An antibody Fv against a DUF86 domain-containing protein

The binder covers a mostly helical surface of its target, a DUF86 domain-containing protein. Isoleucine and leucine side chains lie there among lysines, glutamates and amides, and neighboring loops add histidine and aspartate.

Target sequence: MYDKNKENILDIKEAIEKIFSFTNNISNHEEFHQNQIVFDAVMMNFVVIGEAVSRLTDDFISKNNHIDWIKIKGLRNIIAHDYVGIDVEEIWQIVKNTIPEFNNQINEMLKHF

Starting binder: VH: QVQLQESGPGLVKPSETLSLTCTVSGFSNGIHMDHWVRQAPGKGLEWLGVIYDDEEPNYNTPFTSRLTISVDTSKNQFSLKLSSVTAADTAVYYCARGTFSGNQHWGQGTLVTVSS VL: EIVLTQSPDFQSVTPKEKVTITCRASQSVSNSLHWYQQKPDQSPKLLIKHATTLNSGIPSRFSGSGSGTDFTLTINSLEAEDAATYYCQQDSNSPYTFGQGTKLEIK

A model of the two together, with the target as the first chain:
Amino acid sequence: MYDKNKENILDIKEAIEKIFSFTNNISNHEEFHQNQIVFDAVMMNFVVIGEAVSRLTDDFISKNNHIDWIKIKGLRNIIAHDYVGIDVEEIWQIVKNTIPEFNNQINEMLKHF
Amino acid sequence: QVQLQESGPGLVKPSETLSLTCTVSGFSNGIHMDHWVRQAPGKGLEWLGVIYDDEEPNYNTPFTSRLTISVDTSKNQFSLKLSSVTAADTAVYYCARGTFSGNQHWGQGTLVTVSS
Amino acid sequence: EIVLTQSPDFQSVTPKEKVTITCRASQSVSNSLHWYQQKPDQSPKLLIKHATTLNSGIPSRFSGSGSGTDFTLTINSLEAEDAATYYCQQDSNSPYTFGQGTKLEIK
């Protein structure tokens, strides 16, 4: 039986690994913003993560309610807005804190499939 | 730049539905989350729930059966409905807009009194 | 649910003194803890985001420290306008929660 929840979690894991790879040599939000290719690539992978969360079943979400899924799902809306006035420091905080914490949760979850 | 304003009736009868609207004006870019927070007279802040755009909202546990948060993107508004109110629901209700870094923008708050 | 416990509940302080308010989380919130100031009959105002980062427009006498479960808000030289109630808030896990508040009054 094909497990669509596991498939979406693996998609999330891949997107997280891409974000780590893209940002691994960037030290601060100024460097992050100056590298337009990396900035755009990270923003796109936030959308990938948010879309994959939106495809998880309600039952799966409720069984894993220690994770703030609504916050993570909200990442998909990041491209919906004009880039003028984007708080790059906020985006960098997501890369440096939110994504690593979420990655730990994903890795723990993958142990139990 | 971003401004939020609550509107709705200040007096609601017990057992009826409390209904508030938050109108957002000004430019907002990036990830934002729209919250409702209340404060009973003389008490602390109580988070009620959050919504992103017109996605499924997330509610504080005691309110899951009574609370509805919704968005009207055409009017740049989000709304609160709290059903079956009692005197315990008397509070100042705030709308707020934030990011992953807390709530940067707050409405002025509106007192809703639940009384016969 | 993550409970945030502030200390003290109330403090009467002299201007120019250093004030320290603590917030303890019942489980780790990493750096997803924010501090708000609320003056009487006003909306809350964001002071410190992500435990340590001063929000735009906030005086430098305010600072935040800590991570995980133990957090501190410091006002290095209290001014009269700092009389207010202060709240910590976590958004690490839903439901998001506030501390019970710490009221500061000026002697």

Residues are numbered sequentially along each chain, not by an antibody convention. All structures and outcomes described here are computed predictions, and none comes from an experiment. Each round alters the running best, initially the starting binder, and is compared with it.

1. Replacing F with T at heavy-chain position 100 makes predicted binding far weaker. The phenylalanine, in CDR-H3, rests against the target's K71, L75, I94 and T98 while its backbone hydrogen-bonds to E90. With threonine, the binder cannot be placed reliably. A small polar side chain probably leaves this largely nonpolar patch unfilled.

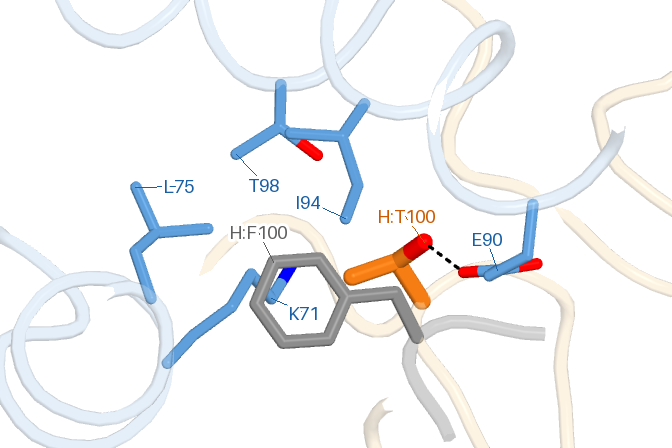
F to T at heavy-chain position 100, with the old side chain gray, the new one orange, and target K71, L75, E90, I94 and T98 blue. Dashes in these pictures mark polar contacts in a single prediction; some don't hold up in repeat predictions, and the text doesn't count them.

2. With I to S at heavy-chain position 31, predicted binding is weaker. This CDR-H1 isoleucine meets the target's I78, whereas the serine variant has no dependable docked arrangement. Serine likely offers too little hydrocarbon to cover that partner, and the starting binder remains the running best.

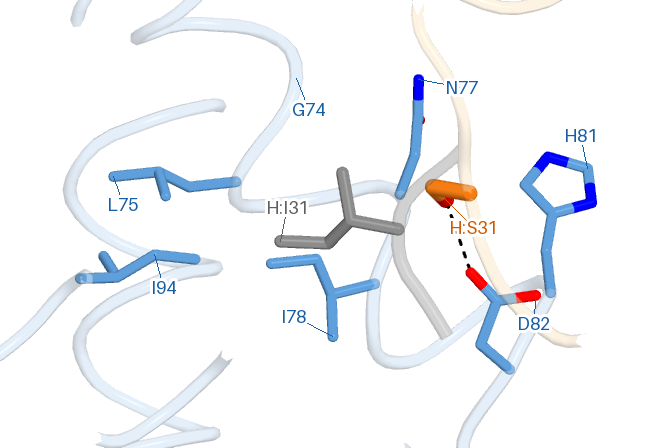
I to S at heavy-chain position 31, near target N77, I78 and H81.

3. V to A at heavy-chain position 50, in CDR-H2, weakens predicted binding. Both residues only graze the target's I70, so the contacts do not explain the loss. Valine, which may support the binder's own packing, stays.

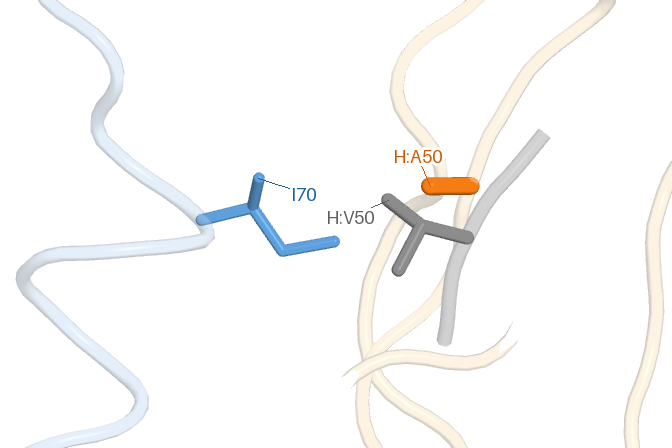
V to A at heavy-chain position 50, beside target I70.

4. P to T at heavy-chain position 57 gives far stronger predicted binding and becomes the running best. Neither residue does more than brush the target's I70, but contacts shift in and around CDR-H2. Heavy-chain M33 now lies against target K71, heavy-chain Y52 hydrogen-bonds to target D68, and heavy-chain E56 meets target I70. Heavy-chain Y52 and N58 lose their packing with target G74 and I70, respectively, and heavy-chain E55 loses its salt bridge to target R76. Removing proline's backbone constraint plausibly lets the loop settle into a better fit.

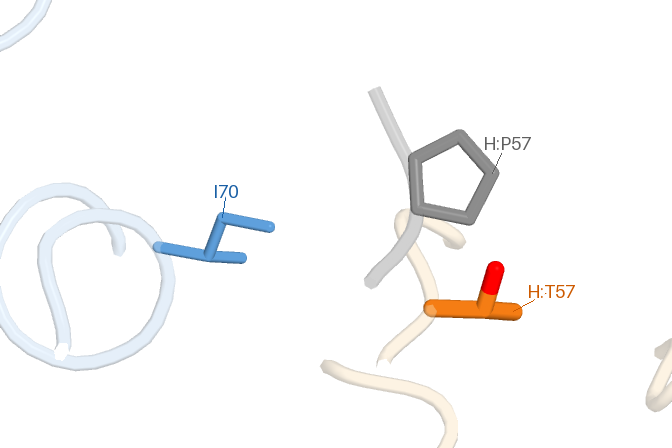
P to T at heavy-chain position 57, beside target I70.

5. Predicted binding is far weaker after E to F at heavy-chain position 56. The CDR-H2 glutamate touches target I70 and forms a salt bridge with target K73. Phenylalanine reaches both but cannot pair with the charge, which probably matters more here than added bulk. Light-chain N93 also loses its packing against target H66. Glutamate is kept.

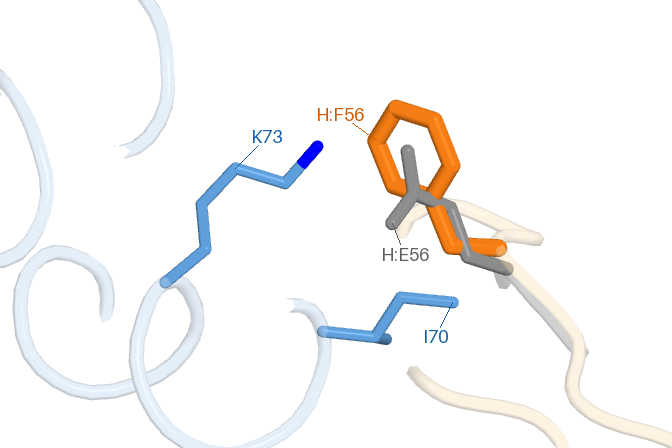
E to F at heavy-chain position 56, with target I70 and K73.

6. This round combines G to L at heavy-chain position 30 with I to E at heavy-chain position 31, and predicted binding is much weaker. Beforehand, the glycine skims target H81 and the isoleucine covers target I78; afterward, the binder's placement is uncertain. A charge facing I78 or crowding in CDR-H1 could be responsible, but the effects cannot be separated. Neither replacement is kept.

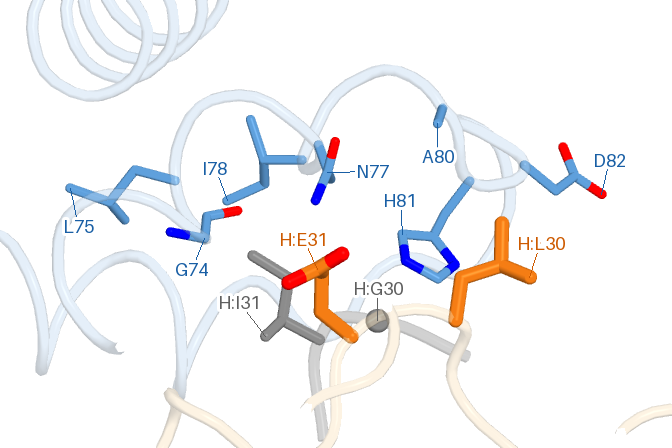
G to L and I to E at heavy-chain positions 30 and 31, laid onto the earlier design's pose near target I78, H81 and D82.

7. F to I at heavy-chain position 100 leaves predicted binding far weaker. No trustworthy arrangement replaces the one in which the ring meets target K71, L75, I94 and T98. Since isoleucine is also nonpolar, the patch appears to need phenylalanine's size or flat shape as well as its hydrophobicity.

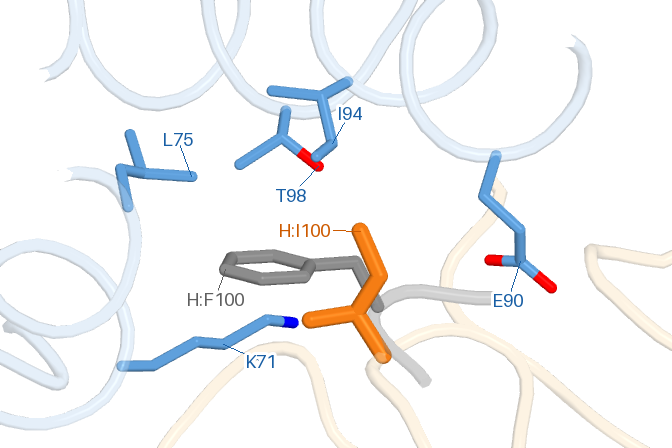
F to I at heavy-chain position 100, among target K71, L75, I94 and T98.

8. Changing S to R at heavy-chain position 101 greatly weakens predicted binding. The CDR-H3 serine hydrogen-bonds to target E90. Arginine gives up that bond, lies along target E89, E90 and Q93, and forms a salt bridge with E89, while heavy-chain F100 gains packing against E90. The added contacts apparently cannot repay the lost bond or the cost of confining a long side chain. Serine stays.

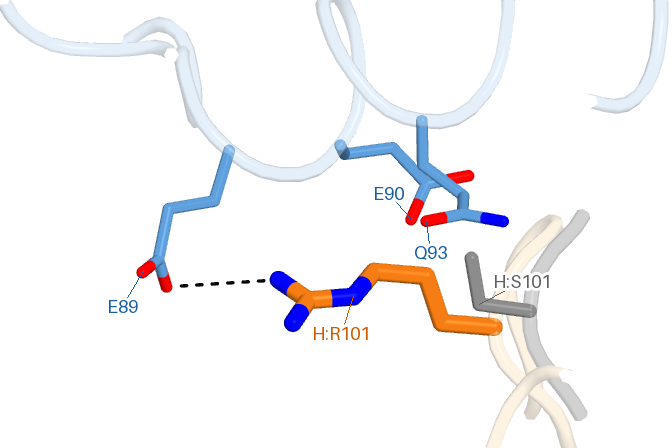
S to R at heavy-chain position 101, with target E89, E90 and Q93.

9. Y to M at heavy-chain position 52 leaves predicted binding about the same. Tyrosine hydrogen-bonds to the target's D68 and contacts its I70 and K71. Methionine keeps only the I70 contact, and heavy-chain N29 gains one with target D82. Covering I70 may be this position's main contribution. The running best retains tyrosine.

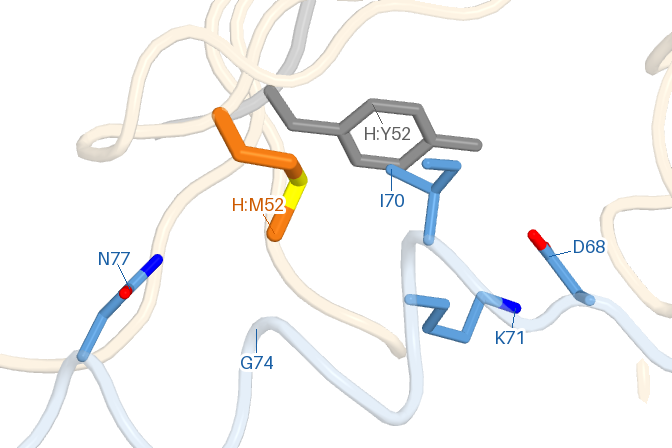
Y to M at heavy-chain position 52, near target D68, I70 and K71.

10. Together, G to S at heavy-chain position 30 and N to T at light-chain position 31 make predicted binding stronger, and both are carried forward. The heavy-chain residue trades a glancing contact with target H81 for one with D87. In CDR-L1, threonine hydrogen-bonds to target N97, which the asparagine only brushes in the preceding running best. Light-chain K49 also gains a salt bridge to target E89. These polar links may explain the gain, though neither replacement can be credited alone.

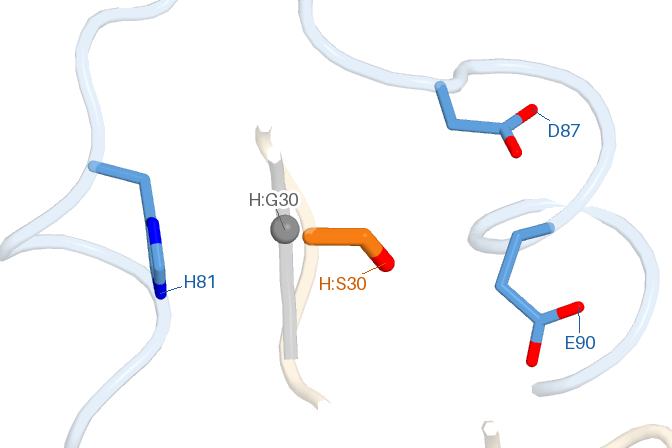
G to S at heavy-chain position 30, with target H81, D87 and E90.

11. Predicted binding is essentially unchanged by N to V at light-chain position 93. This CDR-L3 asparagine hydrogen-bonds to the target backbone at N65 and H66 and leans on H66; valine preserves only the packing. The bonds may be worth little more than those the same groups could make with water. Asparagine remains.

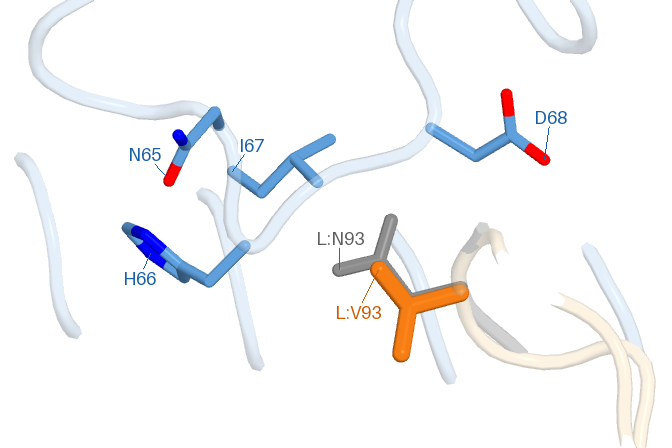
N to V at light-chain position 93, beside target N65, H66, I67 and D68.

12. M to F at heavy-chain position 33, in CDR-H1, makes little difference to predicted binding and is not adopted. Either side chain lies against target K71, whose hydrocarbon stem seems to accept both nonpolar partners.

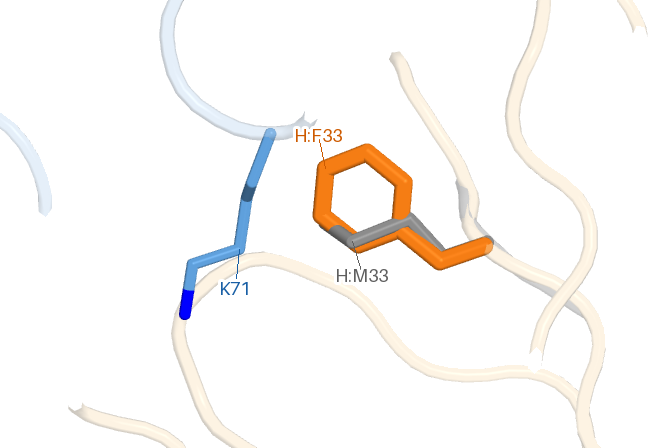
M to F at heavy-chain position 33, beside target K71.

13. With S to G at heavy-chain position 30 and N to G at light-chain position 93, predicted binding holds about level. The heavy-chain glycine exchanges serine's faint contact with target D87 for a backbone hydrogen bond to target H81. The light-chain glycine loses the bonds to target N65 and H66 and scarcely reaches H66. Both positions may be tolerant, or the effects may cancel. The running best is unchanged.

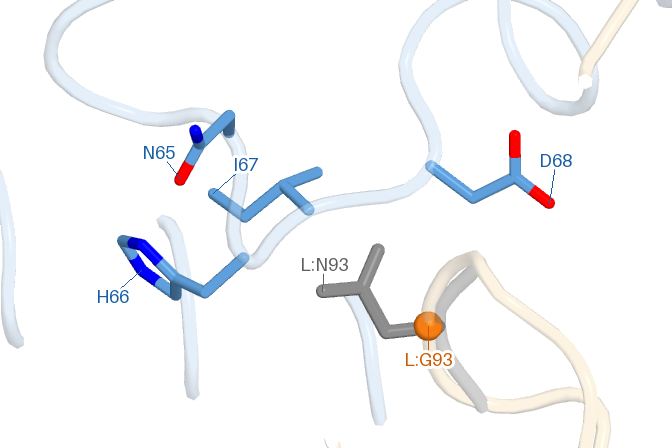
N to G at light-chain position 93, beside target N65, H66, I67 and D68.

14. Pairing D to H at heavy-chain position 53 with T to Y at light-chain position 31 makes predicted binding far weaker. The aspartate lightly touches target N77 and H81, and the threonine hydrogen-bonds to target N97. The variant has no reliable placement. Tyrosine may be too large beside N97, but the histidine could equally be responsible, and both are dropped.

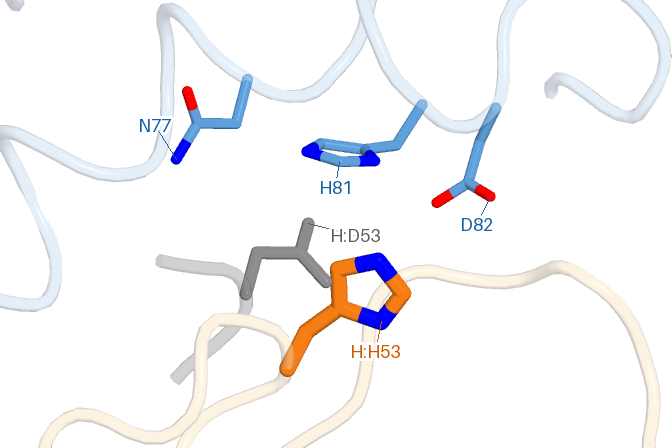
D to H at heavy-chain position 53, near target N77, H81 and D82.

15. S to L at light-chain position 94 strengthens predicted binding and joins the running best. Serine hardly reaches target D68, whereas leucine rests against it and forms a backbone-to-backbone hydrogen bond with target H66. Light-chain N93 loses its own bond to H66, but heavy-chain Y52 gains packing with target D68 and light-chain Y96 gains a hydrogen bond to target K71. The larger side chain seems to seat CDR-L3 more snugly against the target's loop.

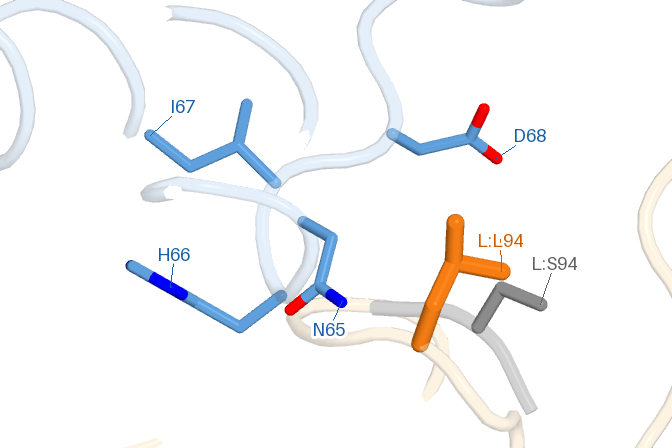
S to L at light-chain position 94, beside target N65, H66, I67 and D68.

16. After D to S at heavy-chain position 53 and T to D at heavy-chain position 57, predicted binding is far weaker. The first removes a slight contact with target H81, and the second still only grazes target I70. Packing against target G85, E90 and E101 is lost elsewhere, while contacts with Q93, Q105 and H66 appear. These scattered changes offer no clear explanation, although moving a negative charge within CDR-H2 might reshape it. The pair is discarded.

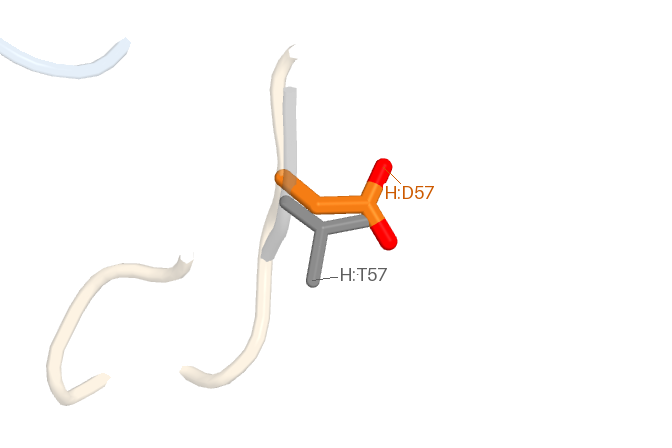
T to D at heavy-chain position 57, with no target residue close enough to be drawn.

17. N to V at heavy-chain position 58, combined with F to D at heavy-chain position 100, gives much weaker predicted binding and is not kept. Valine retains asparagine's marginal contact with target I70 but not with D68. Aspartate touches target K71, I94 and T98, adding a salt bridge to K71 and a hydrogen bond to T98, yet loses the L75 contact and the backbone bond to E90. Light-chain Y96 loses its bond to target K71. Burying a charge in place of the ring is a likely cause, consistent with rounds 1 and 7, though valine may contribute.

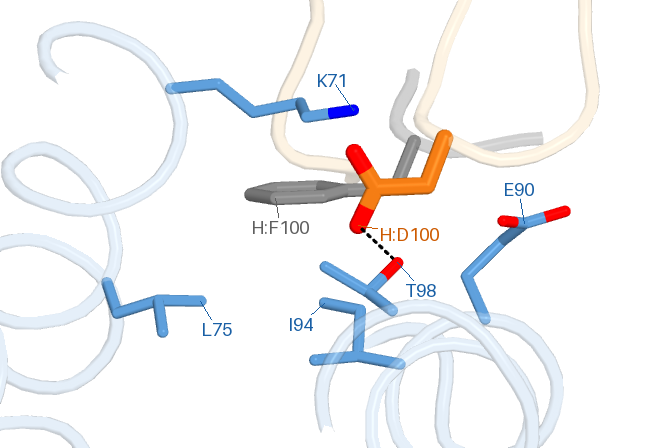
F to D at heavy-chain position 100, among target K71, L75, E90, I94 and T98.

The best design overall comes from round 15, and its predicted binding is far stronger than that of the start, with a confidently modelled interface. It carries G to S and P to T at heavy-chain positions 30 and 57, and N to T and S to L at light-chain positions 31 and 94.

Final binder: VH: QVQLQESGPGLVKPSETLSLTCTVSGFSNSIHMDHWVRQAPGKGLEWLGVIYDDEETNYNTPFTSRLTISVDTSKNQFSLKLSSVTAADTAVYYCARGTFSGNQHWGQGTLVTVSS VL: EIVLTQSPDFQSVTPKEKVTITCRASQSVSTSLHWYQQKPDQSPKLLIKHATTLNSGIPSRFSGSGSGTDFTLTINSLEAEDAATYYCQQDSNLPYTFGQGTKLEIK

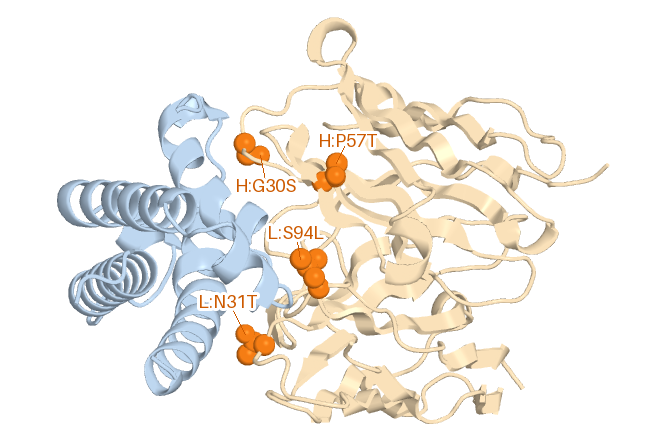
The whole final complex, with the target pale blue, the binder pale orange, and side chains that differ from the start as orange spheres.

For this target, the predictions favor an aromatic ring at heavy-chain position 100 against target K71, L75, I94 and T98, and a hydrophobic side chain at heavy-chain position 31 against target I78. Around these they favor a small hydrogen-bond donor at heavy-chain position 101 for target E90 and an acid at heavy-chain position 56 for target K73. Residues with little direct contact also count: threonine is preferred to proline at heavy-chain position 57, and valine to alanine at heavy-chain position 50. Leucine suits light-chain position 94 beside target D68, and threonine at light-chain position 31 is favored in combination with serine at heavy-chain position 30.

Heavy-chain positions 33 and 52 and light-chain position 93 tolerate the alternatives tried. The changes to avoid are shrinking or charging the two hydrophobic anchors and putting bulky residues in place of the polar partners of target E90 and K73, even when the modelled interface gains contacts.